# Nanobody mutations against Rap guanine nucleotide exchange factor 3

The target is the N-terminal Ras-GEF domain of human Rap guanine nucleotide exchange factor 3.

Target sequence: NRYTVMSGTPEKILELLLEAMGPDSSAHDPTETFLSDFLLTHRVFMPSAQLCAALLHHFHVEPAGGSEQERSTYVCNKRQQILRLVSQWVALYGSMLHTDPVATSFLQKLSDLVGRDTRLSNLLREQWPERRRCH

Starting nanobody, numbered sequentially rather than by an antibody scheme: EVQLVESGGRLVRTGGSLRLSCAASGYTPNVRLAGWFRQAPGKEREVVAAIFWSSGTLWYADSVKGRFTISRDNAKNTVYLQMNSLKPEDTAVYYCARIVYDPDDYDSYDGKEYWGQGTQVTVSS

Backbone model:
């Protein structure tokens, strides 16, 4: 129940957030609220282009060491973390994210990278309600 | 409507301390971030400290880590910046800001930003 304190570059915020989205046993509300806060305010720290580039970098990260199994697990977990973050990003902004050509290009690129894996593809669901459009 | 008013900026000596306050008038139930930014003459505005409101996570730029502390008093609807061990490089106009997400406001794609008018901090050598 103590506040987390961090410092560094905006990319460090993203690294810490992805690490906090570890195994699903800890994926309850505290990580979700920080994730939501960051995604709704990320422009203060990094524009969408920088966020997308950082996410693609992490998607292709090569672990520095470890066994072949440890490296494979690391990559798989990292990619799942990224897909969870992107799914929340899409859910928070809905169709409005598609008005940003950088974000749209990134989402297409990500979809192509994971298109043959049905579990990862399902995490990119884009059918969240458009709460504002019914006004 | 929400208005943010900064106070506390003044001239201080190197090594000194100063506390900035940012009081908000009006009710903003969906605050997602509150932060302090600064702009030195001829430079771009930079974020120096922030509170991720829902999580309570605090963030600091490396240039102020260990010297500045951001805090909030929800009863007074006020966010503070305690600045210690001040350096001439900290000389700037300091602005507070809040980012509010209103799910009923279609035009607030990236959240609505509220900014104060700024308070001058000058650190003399």
């Amino acid at each position: 129940n103590r506040y987390t304190v961090m410092s560094g570059t905006p990319e460090k915020i993203l690294e810490l957030l992805l690490e906090a989205m570890g195994p699903d046993s800890s994926a309850h509300d505290p990580t979700e609220t920080f994730l939501s806060d960051f995604l709704l305010t990320h422009r203060v720290f990094m524009p969408s282009a920088q966020l997308c580039a950082a996410l693609l970098h992490h998607f292709h990260v090569e672990p520095a060491g470890g066994s072949e199994q440890e490296r494979s697990t690391y990559v798989c977990n990292k990619r799942q973390q990224i897909l969870r973050l992107v799914s929340q990003w899409v859910a928070l902004y809905g169709s409005m994210l598609h008005t940003d050509p950088v974000a749209t290009s990134f989402l297409q690129k990500l979809s192509d990278l994971v298109g043959r894996d049905t579990r990862l593809s399902n995490l990119l669901r884009e059918q969240w309600p458009e709460r504002r459009r019914c006004h | 409507e929400v208005q943010l008013v900064e106070s506390g900026g003044r001239l201080v000596r190197t090594g000194g301390s100063l506390r900035l306050s940012c009081a908000a008038s009006g009710y903003t139930p969906n605050v997602r971030l509150a932060g302090w930014f600064r702009q030195a003459p001829g430079k771009e505005r930079e974020v120096v400290a922030a509170i991720f409101w829902s999580s309570g996570t605090l963030w600091y730029a490396d240039s102020v880590k260990g010297r500045f502390t951001i805090s909030r008093d929800n009863a007074k609807n006020t966010v503070y910046l305690q600045m210690n061990s001040l350096k001439p490089e900290d000389t700037a106009v300091y602005y507070c800001a809040r980012i509010v997400y209103d799910p009923d406001d279609y035009d607030s794609y990236d959240g609505k930003e509220y900014w104060g008018q700024g308070t001058q901090v000058t650190v003399s050598s």

All structures and binding outcomes here are computed predictions, not measurements.

## 1. p.Asp104Asn

The p.Asp104Asn mutant is compared with the starting design, and its predicted binding is about the same. Binder position 104, in CDR3, makes no lasting target contact as either aspartate or asparagine, which probably explains why its charge matters little. The starting design remains the running best.

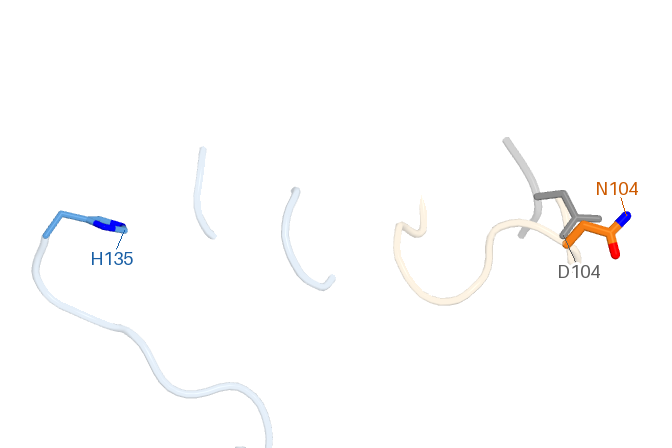
The p.Asp104Asn mutation, with the old side chain gray, the new one orange and target His135 blue. Here and below, any dashes link polar atoms that lie close in one sampled model; the text goes by what most predictions agree on, which may be fewer bonds.

## 2. p.Phe52Ile and p.Glu113Tyr

For p.Phe52Ile with p.Glu113Tyr, the computed verdict is strongly destabilizing for binding. In the running best, binder Phe52 in CDR2 lies against target Phe34, Asp37, Phe38 and Phe45, while binder Glu113 in CDR3 forms a salt bridge with target Arg43.

The mutant cannot be placed reliably on the target, so its contacts are unknown. Losing the aromatic ring, the charge pair or both could be responsible. Neither mutation is kept.

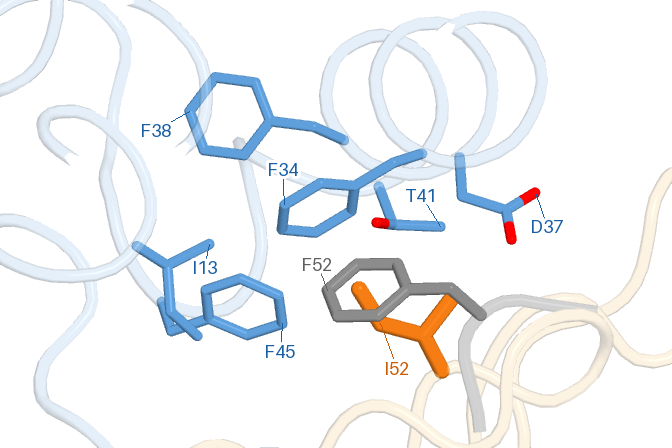
The p.Phe52Ile mutation with target Phe34, Asp37, Phe38 and Phe45.

## 3. p.Asp110Gly

With p.Asp110Gly, predicted binding improves slightly. Binder Asp110 in CDR3 rests against target Arg43 and forms a salt bridge with it. Glycine gives up these contacts, retains a backbone hydrogen bond to that arginine and adds a main-chain hydrogen bond with target Leu92. Its flexibility may let the loop settle more comfortably. This mutant becomes the running best.

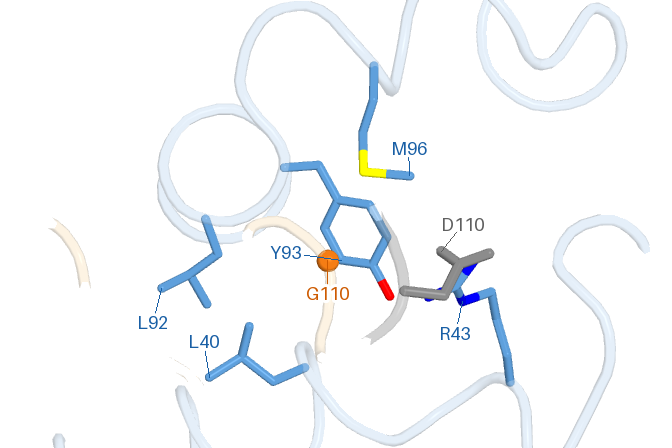
The p.Asp110Gly mutation with target Arg43, Leu92, Tyr93 and Met96.

## 4. p.Trp53Gly and p.Thr57Ile

Checked in silico, the CDR2 pair p.Trp53Gly and p.Thr57Ile looks like an upgrade. Binder Trp53 has no persistent target contact, and its replacement only grazes target Asp37.

Binder Thr57 touches target Tyr3, Met6 and Phe34 and hydrogen-bonds to the tyrosine's backbone. Isoleucine retains only the methionine and phenylalanine, nonpolar neighbors that plausibly prefer it to a hydroxyl-bearing residue. This comparison cannot divide the credit, and both mutations are carried forward.

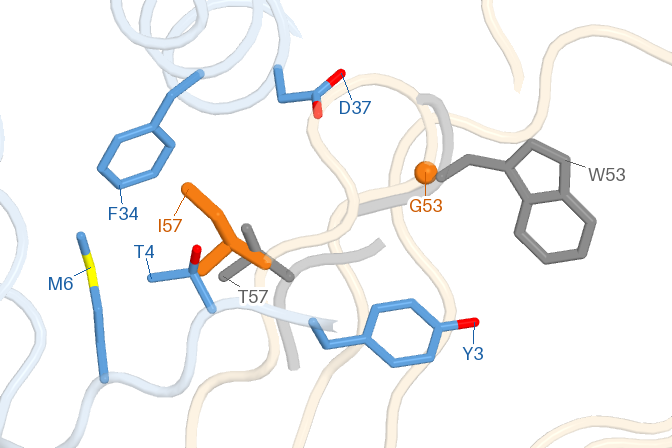
The p.Trp53Gly and p.Thr57Ile mutations with target Tyr3, Met6, Phe34 and Asp37.

## 5. p.Trp59Asn

Taken on its own, p.Trp59Asn is predicted to disfavor binding. Binder Trp59 in CDR2 spreads across target Ser7, Pro10, Ile13 and Phe45 and hydrogen-bonds to the backbone of target Gly8. Asparagine preserves that bond but touches only target Met6 and Ile13. A small amide apparently cannot replace the broad nonpolar face of the indole, and the tryptophan stays.

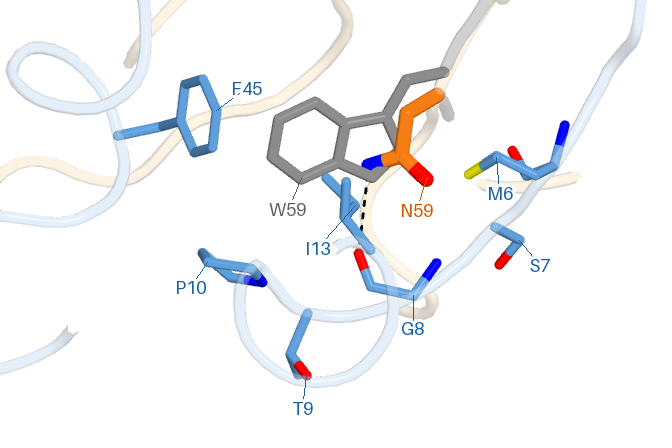
The p.Trp59Asn mutation with target Met6, Gly8, Pro10, Ile13 and Phe45.

## 6. p.Arg32Tyr and p.Ile99Val

Against the running best, the mutant carrying p.Arg32Tyr and p.Ile99Val roughly ties on predicted affinity. Binder Arg32 in CDR1 hydrogen-bonds to target Ser36, forms a salt bridge with target Asp37 and leans on target Leu40. Tyrosine keeps only the leucine contact.

In CDR3, binder Val99 meets target Thr41 and Val44, as isoleucine does. The arginine's polar contacts seem dispensable, although the mutations could offset each other. Neither is adopted.

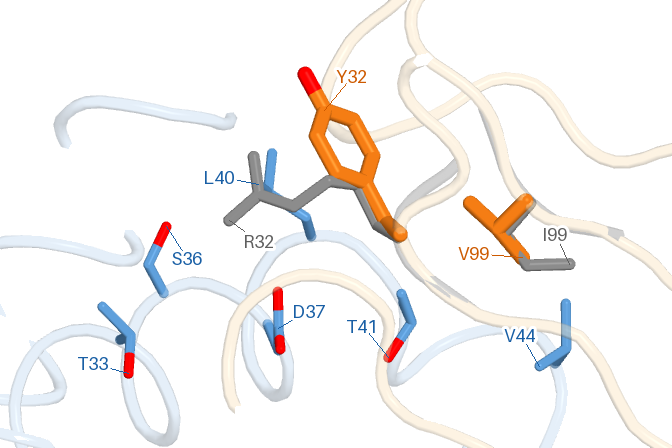
The p.Arg32Tyr and p.Ile99Val mutations with target Ser36, Asp37, Leu40, Thr41 and Val44.

## 7. p.Arg32Tyr and p.Tyr106Pro

The combination of p.Arg32Tyr and p.Tyr106Pro is assessed against the running best, and its modelled binding is roughly equivalent. Binder Tyr32 again keeps target Leu40 while losing the arginine's polar interactions. Binder position 106 in CDR3 does not consistently reach the target with either side chain, which may be why proline is tolerated. The running best is unchanged.

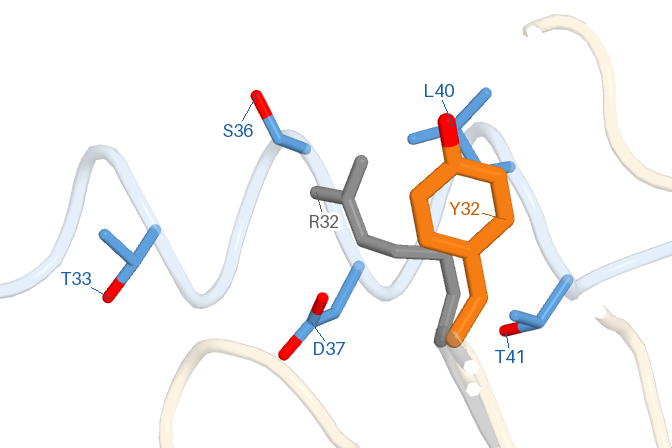
The p.Arg32Tyr mutation with target Ser36, Asp37 and Leu40.

## 8. p.Leu58Ile and p.Ile99Glu

The mutations are p.Leu58Ile and p.Ile99Glu, and the predicted effect on binding is destabilizing. At binder position 58 in CDR2, isoleucine maintains the main-chain pairing with target Thr4 and Met6 and the contact with target Tyr3, but loses target Val5.

Binder Glu99 still meets target Thr41 and Val44, placing a charge on a largely nonpolar patch where shedding water is probably costly. Binder Arg32 also loses its polar contacts. Either mutation could cause the decline, and both are dropped.

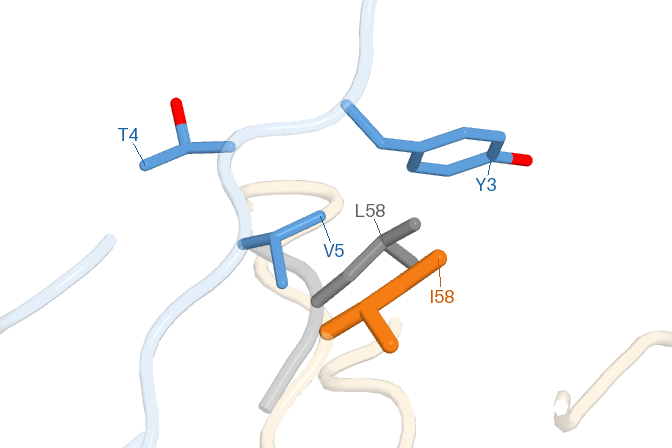
The p.Leu58Ile mutation with target Tyr3, Thr4 and Val5.

## 9. p.Ser108Ala and p.Gly110Asp

With p.Ser108Ala and p.Gly110Asp in CDR3, predicted binding holds about level. Binder Ser108 only brushes target Met96, and alanine has no stable contact.

In the running best, binder Gly110 now merely skims target Leu40, Arg43 and Tyr93. The restored aspartate makes a backbone hydrogen bond to target Arg43 and lies against target Tyr93 and Met96, without recovering its salt bridge. The tie fits a weak preference at this position, and neither mutation is kept.

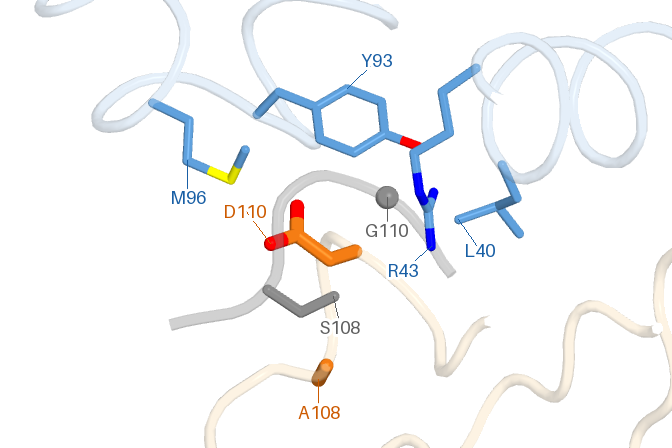
The p.Ser108Ala and p.Gly110Asp mutations with target Leu40, Arg43, Tyr93 and Met96.

## 10. p.Gly53Trp and p.Gly110Asp

Modelled together, the reversions p.Gly53Trp and p.Gly110Asp look like a downgrade. Binder position 53 only grazes target Asp37 with either residue. Binder Asp110 replaces glycine's faint contacts with a backbone hydrogen bond to target Arg43 and packing against target Met96.

Since the same aspartate is tolerated in mutant 9, suspicion falls on the tryptophan, but its effect is not isolated and its contacts offer no explanation. Both glycines stay.

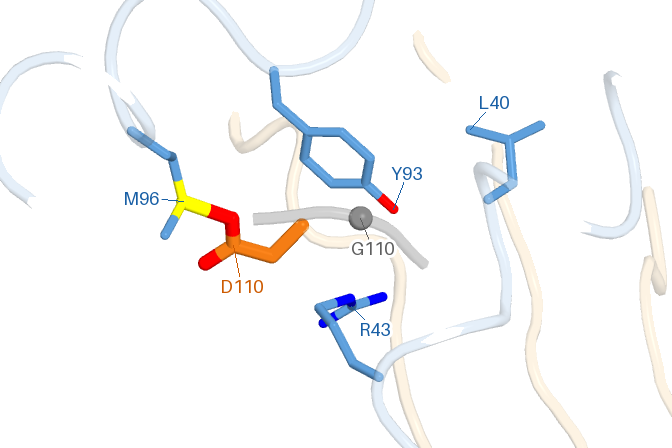
The p.Gly110Asp mutation with target Leu40, Arg43, Tyr93 and Met96.

## 11. p.Arg32Tyr and p.Gly56Leu

Taken as a pair, p.Arg32Tyr and p.Gly56Leu are predicted to favor binding slightly. Binder Tyr32 once more retains only target Leu40. In CDR2, binder Gly56 scarcely reaches target Tyr3 and Thr4, whereas leucine rests against the tyrosine and pairs its backbone with the threonine's. Binder framework residue Arg72 also gains a hydrogen bond to target Tyr3.

The ties in mutants 6 and 7 hint that leucine supplies the gain, although it is not tested alone. Both mutations enter the running best.

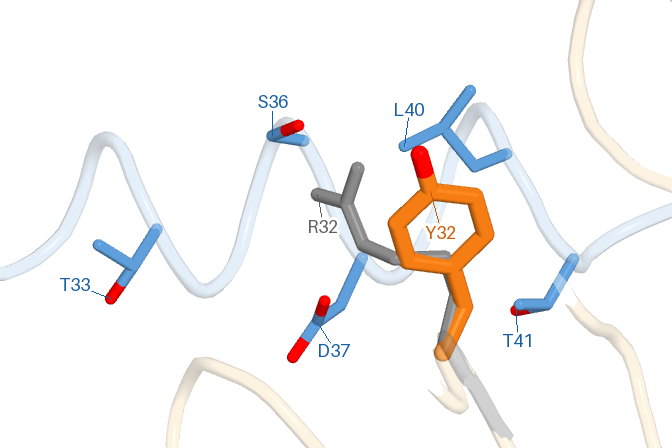
The p.Arg32Tyr mutation with target Thr33, Ser36, Asp37, Leu40 and Thr41.

## 12. p.Ile57Thr

Against the running best, the p.Ile57Thr mutant loses on predicted affinity. Both side chains touch target Met6 and Phe34, so the difference probably lies in how well each suits those nonpolar partners. This reversion isolates one mutation from mutant 4 and supports a contribution from binder Ile57 itself, which is retained.

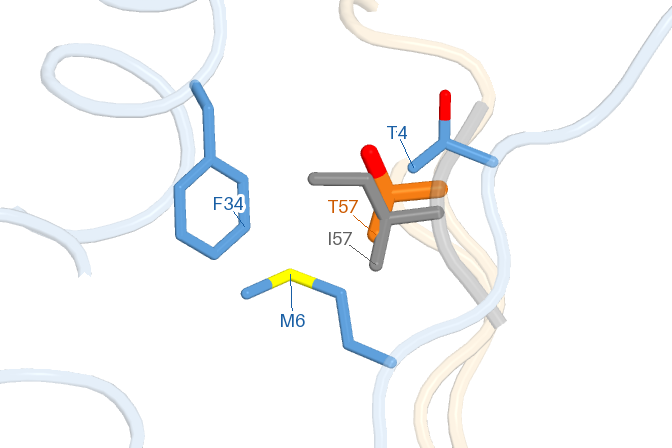
The p.Ile57Thr mutation with target Thr4, Met6 and Phe34.

## 13. p.Ser54Arg and p.Ile57Met

The mutant with p.Ser54Arg and p.Ile57Met is weighed against the running best, and its computed binding is worse. Binder Ser54 in CDR2 hydrogen-bonds to target Asp37 through both backbone and side chain. Arginine instead forms a salt bridge with that aspartate and a hydrogen bond to target Ser36.

Binder Met57 keeps target Phe34 but loses target Met6, and binder Ser55 no longer rests on target Thr33 and Phe34. The new charge pair may not repay a looser loop fit, though the mutations' effects cannot be separated. Both are discarded.

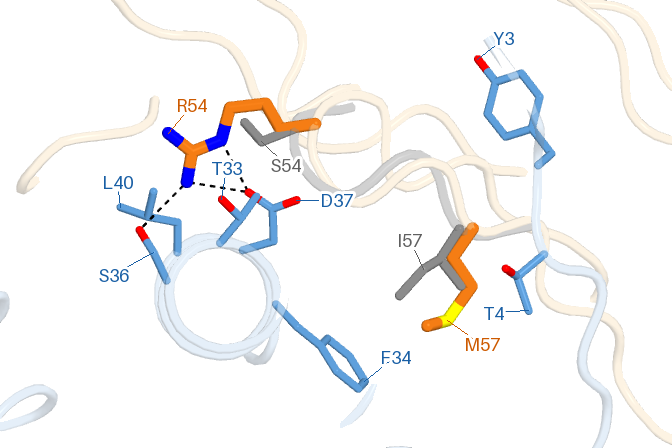
The p.Ser54Arg and p.Ile57Met mutations with target Thr33, Phe34, Ser36 and Asp37.

## 14. p.Phe52Thr and p.Tyr109Val

For p.Phe52Thr with p.Tyr109Val, the modelled verdict is destabilizing for binding. Binder Thr52 hydrogen-bonds to target Asp37 and touches target Thr41, but lacks phenylalanine's contacts with target Phe34 and Phe45. In CDR3, binder position 109 exchanges target Met96 for target Arg43, and the nanobody shifts on its site.

As in mutant 2, losing the ring at binder position 52 is a plausible cause, but a second mutation clouds the reading. Neither is kept.

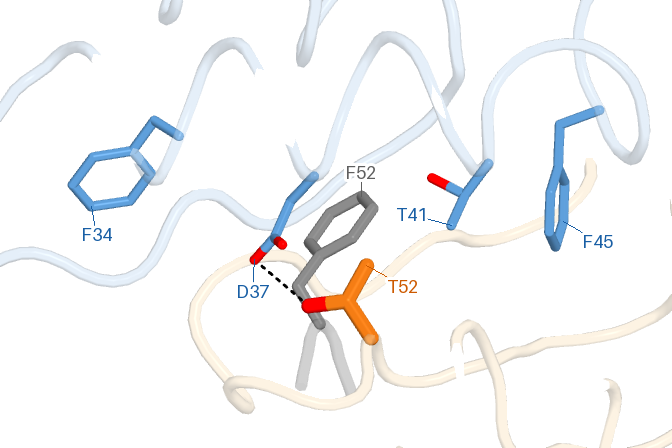
The p.Phe52Thr mutation with target Phe34, Asp37, Thr41 and Phe45.

## The resulting design

Mutant 11 is the best overall, carrying p.Arg32Tyr, p.Trp53Gly, p.Gly56Leu, p.Thr57Ile and p.Asp110Gly. Its interface is modelled with confidence, and its predicted binding is far better than that of the starting design.

Final sequence: EVQLVESGGRLVRTGGSLRLSCAASGYTPNVYLAGWFRQAPGKEREVVAAIFGSSLILWYADSVKGRFTISRDNAKNTVYLQMNSLKPEDTAVYYCARIVYDPDDYDSYGGKEYWGQGTQVTVSS

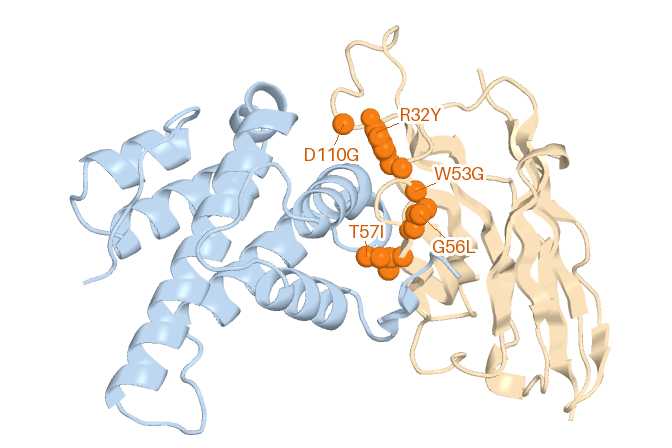
The final complex, with the target pale blue, the binder pale orange and side chains that differ from the start as orange spheres.

## What this target wants from a binder

The predictions favor an interface centered on CDR2. Binder Leu56, Leu58 and Tyr60 pair their backbones with the target's N-terminal strand and adjoining loop, at Thr4, Met6 and Gly8. The clearest side-chain preferences are for nonpolar binder Ile57 against target Met6 and Phe34, and broad binder Trp59 over target Pro10, Ile13 and Phe45.

Paired mutations suggest, less firmly, that the binder does best with aromatic Phe52, small hydrogen-bonding Ser54 beside target Asp37, leucine at positions 56 and 58, and isoleucine or valine at 99. Glycine is slightly favored at binder position 110 and probably preferred at 53, while positions 32, 104, 106 and 108 appear tolerant.

The predictions argue against small polar residues at binder positions 57 and 59 and, more tentatively, against removing the ring at 52, placing arginine at 54 or putting a negative charge at 99. Salt bridges are a poor guide here: those of binder Arg32 and Asp110 both disappear as predicted binding improves.